Interviewer: What surface does this nanobody cover on the SET domain of human PRDM6?

Designer: A patch of strands and loops, with a stretch of helix alongside. All the structures and binding effects here are computed, not measured in a laboratory.

Interviewer: The target sequence is: REVCLCTSTVPGLAYGICAAQRIQQGTWIGPFQGVLLPPEKVQAGAVRNTQHLWEIYDQDGTLQHFIDGGEPSKSSWMRYIRCARHCGEQNLTVVQYRSNIFYRACIDIPRGTELLVWYN

The starting binder is: EVQLVESGGGLVQPGRSLTLSCAASGFTFRNKRMGWYRQAPGKQRELVALIISDLTFYADSVKGRFTISRDNAKNSIYLQMNSLRPEDTALYYCAKWPRGTGNVSEGYVQYWGQGTQVTVSS

Co-folded model of the target and the binder:
Amino acid sequence: REVCLCTSTVPGLAYGICAAQRIQQGTWIGPFQGVLLPPEKVQAGAVRNTQHLWEIYDQDGTLQHFIDGGEPSKSSWMRYIRCARHCGEQNLTVVQYRSNIFYRACIDIPRGTELLVWYN
Amino acid sequence: EVQLVESGGGLVQPGRSLTLSCAASGFTFRNKRMGWYRQAPGKQRELVALIISDLTFYADSVKGRFTISRDNAKNSIYLQMNSLRPEDTALYYCAKWPRGTGNVSEGYVQYWGQGTQVTVSS
């Protein structure tokens, strides 16, 4: 087990994910699991919670589909990993690989540290 | 450096319209996940409208009244606010999220504008 649920250090957020043991720089976490939705369904209001909606782009930069993490029973525990509040606070970066979302440790993450993600 | 500059706020009577603008600089503008938040005094900031690529999303309280749009040539997004009500009174903020990934919760906002005040009263 590499992670655990914890009280988030981000103000206004109740839960976050912390390192249960040291996570080495370069470690990949994922893929983010959720319900695959075509853009038409998202536009038509099929999504109940847009706050956990990931757009997936093809190699040409065209929107291919979304991954909806809004349904807790059908989505990844990664939905609880919080965004860093500013550049430099993060220990994870976002990577889209083969139409999937992964997080990758950008530094060594000590045990007990909350996982925080930032995307450039 | 990234800058988001809102404009177009003001004092208007109920039932009237306003258009807010947010001019962006310091990043590649096309396809970016952007939107509008608002905060009334003593209340939490709430998402009003969101645009992802060409797709638009709205809070239930503004559906049918507000329209978000994007103009890539001007590096700007807009919020057309029709049929304004006193409860729409708030400081309106432009927001930008990371490109292509992440959820759109307030905790994921990458850059905020300074805000433009909208006041709807008789």

Numbering runs sequentially along each chain, with no antibody scheme. What does the first trial, p.Arg99Gln in the binder's CDR3 loop, do?

Designer: The starting design has no reliable placement on the target, so Arg99 has no contacts to describe. The variant ranks about the same. It cannot be placed either, and the start remains the working design.

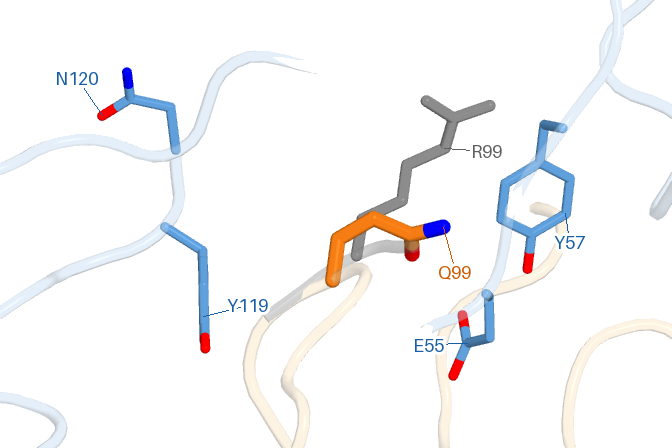
The edit p.Arg99Gln, with the old side chain gray, the new one orange, and target Glu55, Tyr57, Tyr119 and Asn120 blue. The close-ups each come from a single predicted structure, whose polar contacts are dashed; only those that persist from model to model count as bonds in the text.

Interviewer: What about p.Gly102Met/p.Gly107Arg, also in CDR3?

Designer: Neither glycine has assignable contacts. Predicted affinity rises, and both edits are kept. The binder now has a defined position: Met102 lies against target Thr50, Leu53 and Phe66 and pairs backbones with Leu53, while Arg107 rests on target Arg85. Methionine plausibly anchors the loop on a largely hydrophobic patch, though either edit could be responsible.

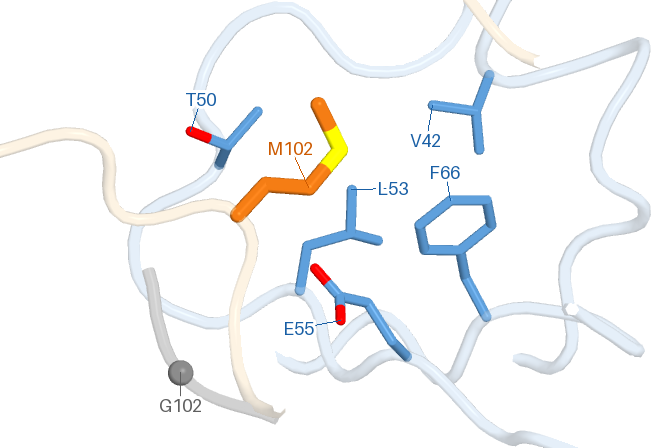
The edit p.Gly102Met, with the old binder laid onto the new pose, near target Thr50, Leu53 and Phe66.

Interviewer: And p.Asn31Gln/p.Arg99Ile?

Designer: Asn31, in CDR1, grazes target Tyr57, Gly61 and Thr62. Arg99 leans on Tyr57 and hydrogen-bonds to the Gly61 backbone. Predicted binding is essentially unchanged, so neither edit stays. Gln31 hydrogen-bonds with target Tyr57 and Thr62, while Ile99 keeps the ring contact but loses the bond. These changes may cancel.

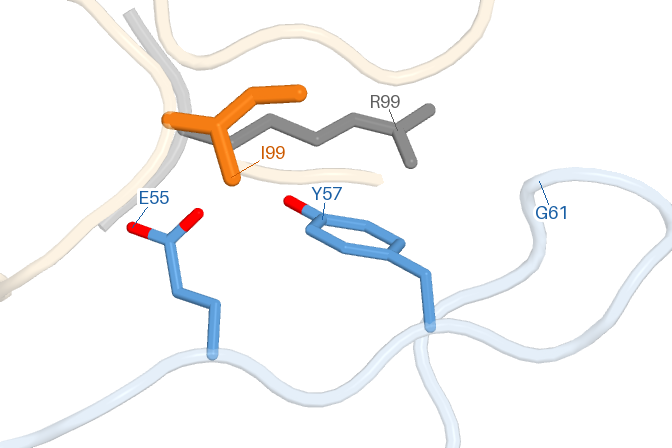
The edit p.Arg99Ile beside target Glu55, Tyr57 and Gly61.

Interviewer: How does p.Phe57Leu/p.Pro98Tyr/p.Thr101Arg fare?

Designer: Binder Phe57, in CDR2, contacts target Val42; Pro98 meets target Tyr119; and Thr101 sits against target Leu53, Trp54 and Tyr119. The result is a large predicted gain, and all three enter the working design.

Tyr98 spreads across target Cys87, Trp118, Tyr119 and Asn120. Arg101 lies along Trp54 and Tyr119, hydrogen-bonding to Tyr119 and the target's Gln51 backbone. Leu57 only brushes Val42, but binder Ile52 gains contact with target Tyr57 and Leu63, and binder Ser53 bonds to the Leu63 backbone. The larger CDR3 side chains probably cover the aromatic surface better, although no single edit can take the credit.

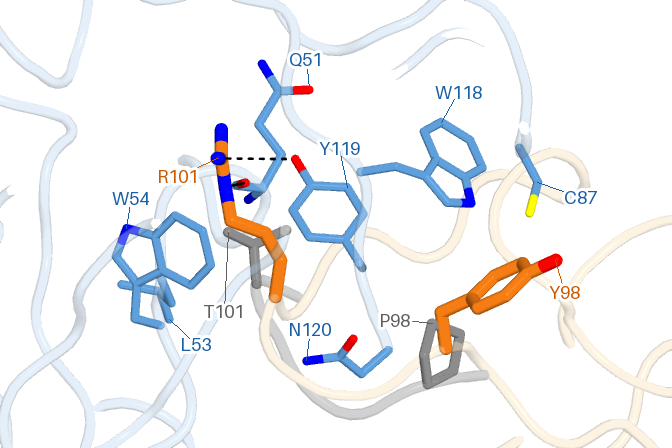
The edits p.Pro98Tyr/p.Thr101Arg among target Gln51, Trp54, Cys87, Trp118, Tyr119 and Asn120.

Interviewer: What happens with p.Asn103Leu?

Designer: Asn103, in CDR3, hardly reaches target Gln51. The edit is predicted to strengthen binding and is carried forward. Leu103 settles against target Gln51 and Tyr119, and binder Met102 gains a backbone hydrogen bond to target Thr50. A nonpolar side chain likely suits the tyrosine ring better than an amide does.

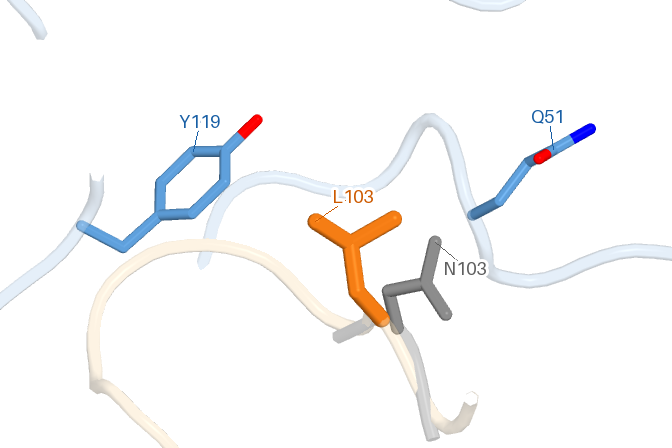
The edit p.Asn103Leu with target Gln51 and Tyr119.

Interviewer: And p.Arg101Val/p.Met102Gly?

Designer: Arg101 engages target Gln51, Trp54 and Tyr119, while Met102 covers target Thr50, Leu53, Glu55 and Phe66. Predicted affinity falls sharply, and the pair is dropped. Val101 still meets the aromatic residues but lacks arginine's hydrogen bonds. Gly102 makes only a backbone bond to Gln51, and binder Gly100 loses its backbone pairing with Glu55. The loop seems to rearrange without its long side chains, but the share due to each edit is unknown.

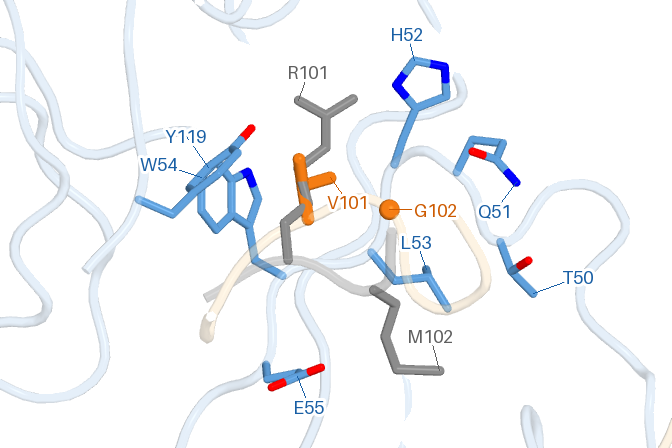
The edits p.Arg101Val/p.Met102Gly against target Thr50 through Glu55 and Tyr119.

Interviewer: What does p.Ser53Val/p.Tyr108Phe do?

Designer: Binder Ser53 touches target Leu63 and hydrogen-bonds to its backbone. Tyr108, in CDR3, rests on target Cys83, Trp118 and Tyr119. This trial ranks worse, leaving the working design as it is. Phe108 keeps the same partners, whereas Val53 touches Leu63 without the bond. Losing the serine hydroxyl is the likelier cause, though it is not tested alone.

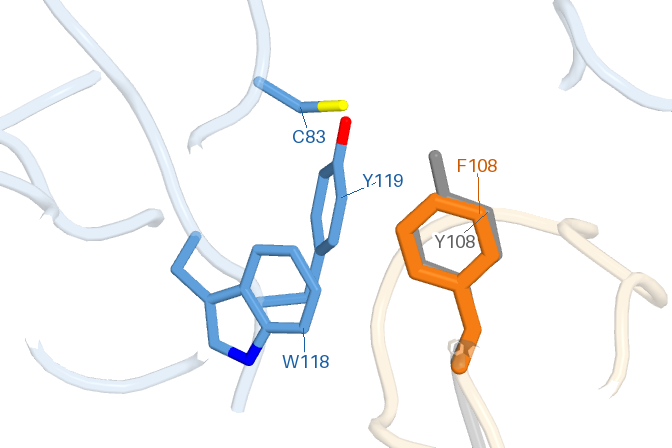
The edit p.Tyr108Phe beside target Cys83, Trp118 and Tyr119.

Interviewer: How about p.Gln110Trp?

Designer: Gln110, late in CDR3, skims target Asn120. The edit is predicted to impair binding and is discarded. Trp110 makes fuller contact with Asn120, but binder Arg107 loses its hydrogen bond to the target's Arg85 backbone. A bulky ring against a polar residue may not repay that loss.

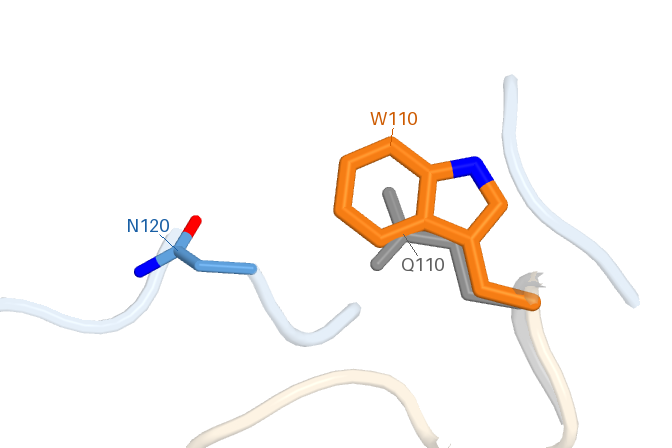
The edit p.Gln110Trp next to target Asn120.

Interviewer: What comes of p.Arg99Gln/p.Tyr108Phe?

Designer: Arg99 lies on target Tyr57 and pairs backbones with target Asn120; Tyr108 still contacts target Cys83, Trp118 and Tyr119. The combination ranks better and becomes the working design. Gln99 keeps the backbone pairing and hydrogen-bonds to Tyr57, while Phe108 holds the same neighbours. The new bond or the less polar ring could help, and the trial does not separate them. It does add to the suspicion that Val53 causes the earlier predicted loss.

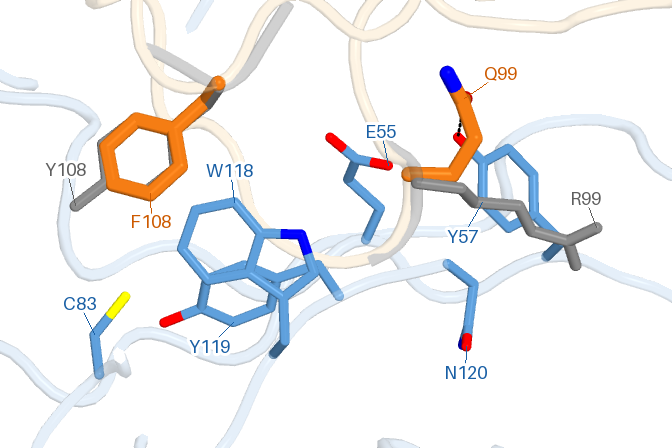
The edits p.Arg99Gln/p.Tyr108Phe with target Tyr57, Cys83, Trp118, Tyr119 and Asn120.

Interviewer: And p.Gln99Arg/p.Arg101Thr?

Designer: Gln99 bonds to target Tyr57 and Asn120, and Arg101 to target Gln51 and Tyr119 while touching Trp54. Restoring the starting residues brings a predicted loss, so neither edit is kept. Arg99 lacks the Tyr57 bond. Thr101 retains the Gln51 bond but leaves Tyr119, and binder Leu55 loses its hydrophobic contacts. Threonine may be too short to bridge as arginine does, though either edit could matter.

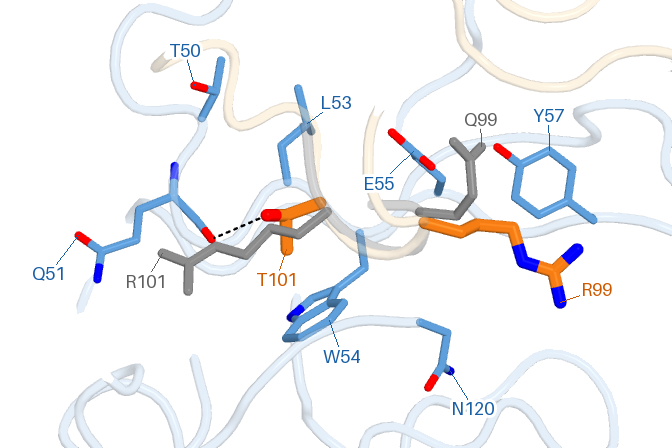
The edits p.Gln99Arg/p.Arg101Thr near target Gln51, Leu53, Trp54, Tyr57 and Asn120.

Interviewer: What about p.Arg107Trp?

Designer: Arg107 hydrogen-bonds to the backbone of target Ala84 and Arg85. Predicted affinity holds roughly level, and arginine stays. Trp107 keeps the bond to Arg85 and lies against that residue, perhaps offsetting the lost Ala84 bond.

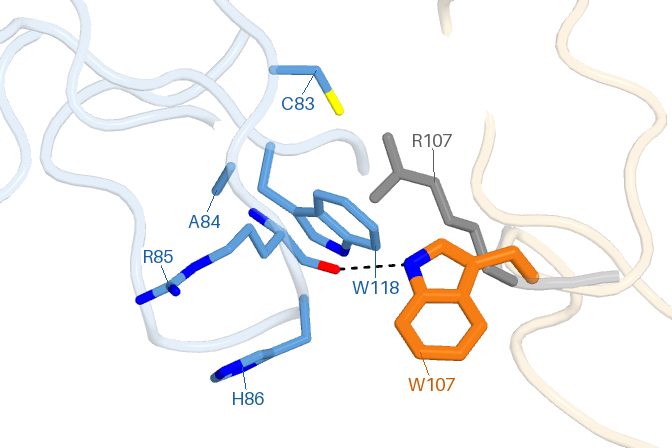
The edit p.Arg107Trp by target Cys83, Ala84, Arg85, His86 and Trp118.

Interviewer: How does p.Phe108Ala fare?

Designer: Phe108 sits against target Cys83, Trp118 and Tyr119. The edit is predicted to weaken binding greatly and is rejected. Ala108 scarcely reaches Tyr119, and binder Tyr98 loses contact with target Cys87 and Trp118. The ring apparently both fills this site and supports Tyr98.

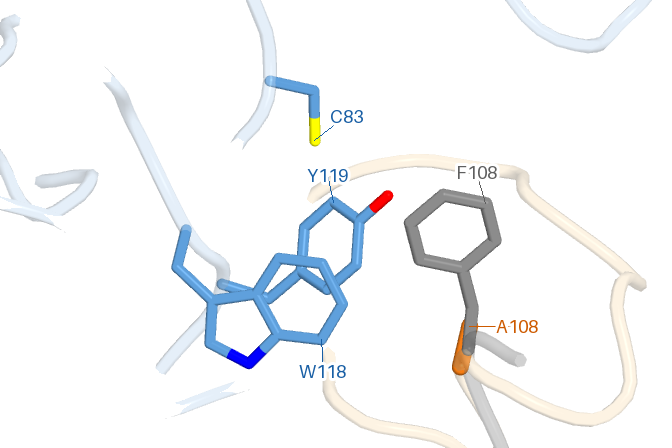
The edit p.Phe108Ala facing target Cys83, Trp118 and Tyr119.

Interviewer: And p.Leu55Val, in CDR2?

Designer: Binder Leu55 contacts target Val42, Leu63 and Phe66. The ranking hardly moves, so leucine remains. Val55 instead meets Pro39 and Gln43 on the target's helix, while binder Ile52 picks up Phe66, which may compensate.

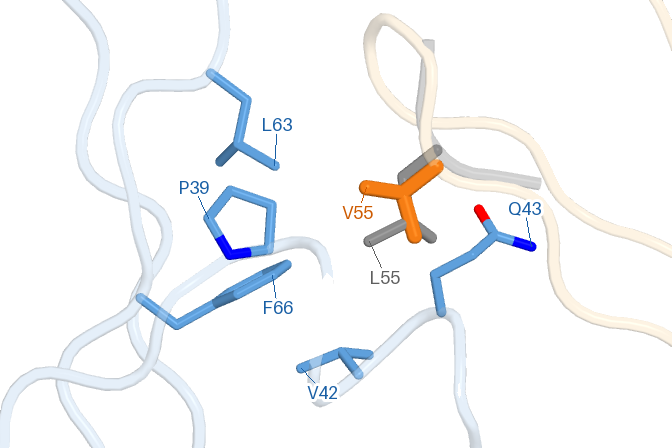
The edit p.Leu55Val among target Pro39, Val42, Gln43, Leu63 and Phe66.

Interviewer: What does p.Gln99Tyr do?

Designer: Gln99 has its hydrogen bonds to target Tyr57 and Asn120. There is no clear predicted change, and glutamine is retained. Tyr99 gives up the Tyr57 bond but keeps the backbone pairing and rests against Asn120, suggesting that the Tyr57 bond is replaceable.

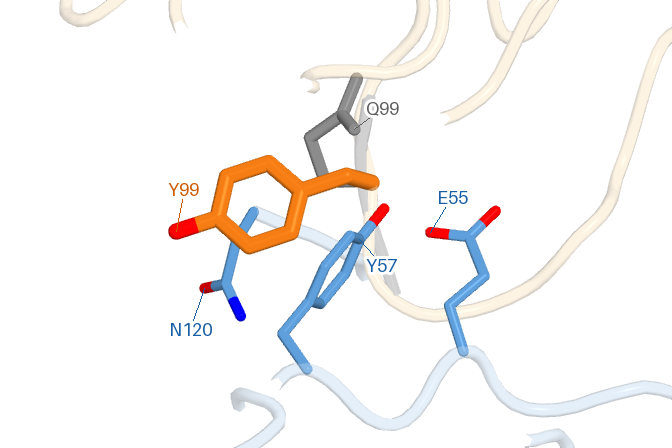
The edit p.Gln99Tyr with target Glu55, Tyr57 and Asn120.

Interviewer: Which design is best overall?

Designer: The one carrying p.Phe57Leu/p.Pro98Tyr/p.Arg99Gln/p.Thr101Arg/p.Gly102Met/p.Asn103Leu/p.Gly107Arg/p.Tyr108Phe. It ranks far better than the start, with a confidently predicted interface.

Its sequence is: EVQLVESGGGLVQPGRSLTLSCAASGFTFRNKRMGWYRQAPGKQRELVALIISDLTLYADSVKGRFTISRDNAKNSIYLQMNSLRPEDTALYYCAKWYQGRMLVSERFVQYWGQGTQVTVSS

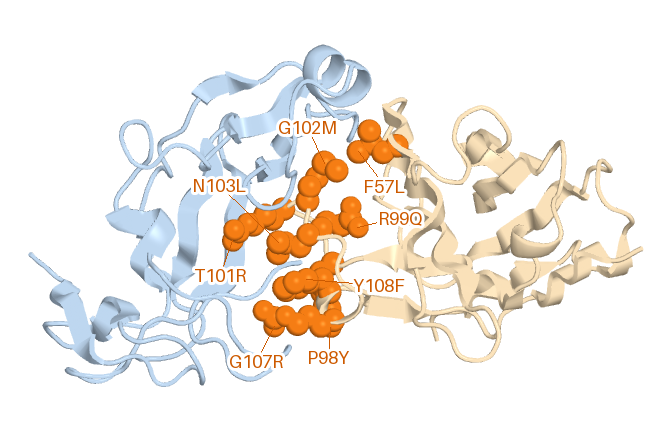
The whole final complex, with the target pale blue, the binder pale orange, and side chains that differ from the start as orange spheres.

Interviewer: So what does this target want from a binder?

Designer: The predictions favor a CDR3 that covers two patches. Around target Trp118 and Tyr119, they favor an aromatic ring at binder position 108, leucine at 103 and probably tyrosine at 98. Around target Leu53, Trp54 and Phe66, they favor long side chains: a hydrophobic one at 102 and a hydrogen-bonding one at 101, though that evidence comes from combined edits.

The modelled interface also uses backbone pairing at binder positions 99, 100 and 102, the Ser53 hydrogen bond, and an untested salt bridge from binder Arg33 to target Glu55. Binder positions 55, 99 and 107 tolerate some variety. The predictions argue against shrinking 108, shortening 101 and 102 together, placing tryptophan at 110 and, less certainly, removing the hydroxyl at 53.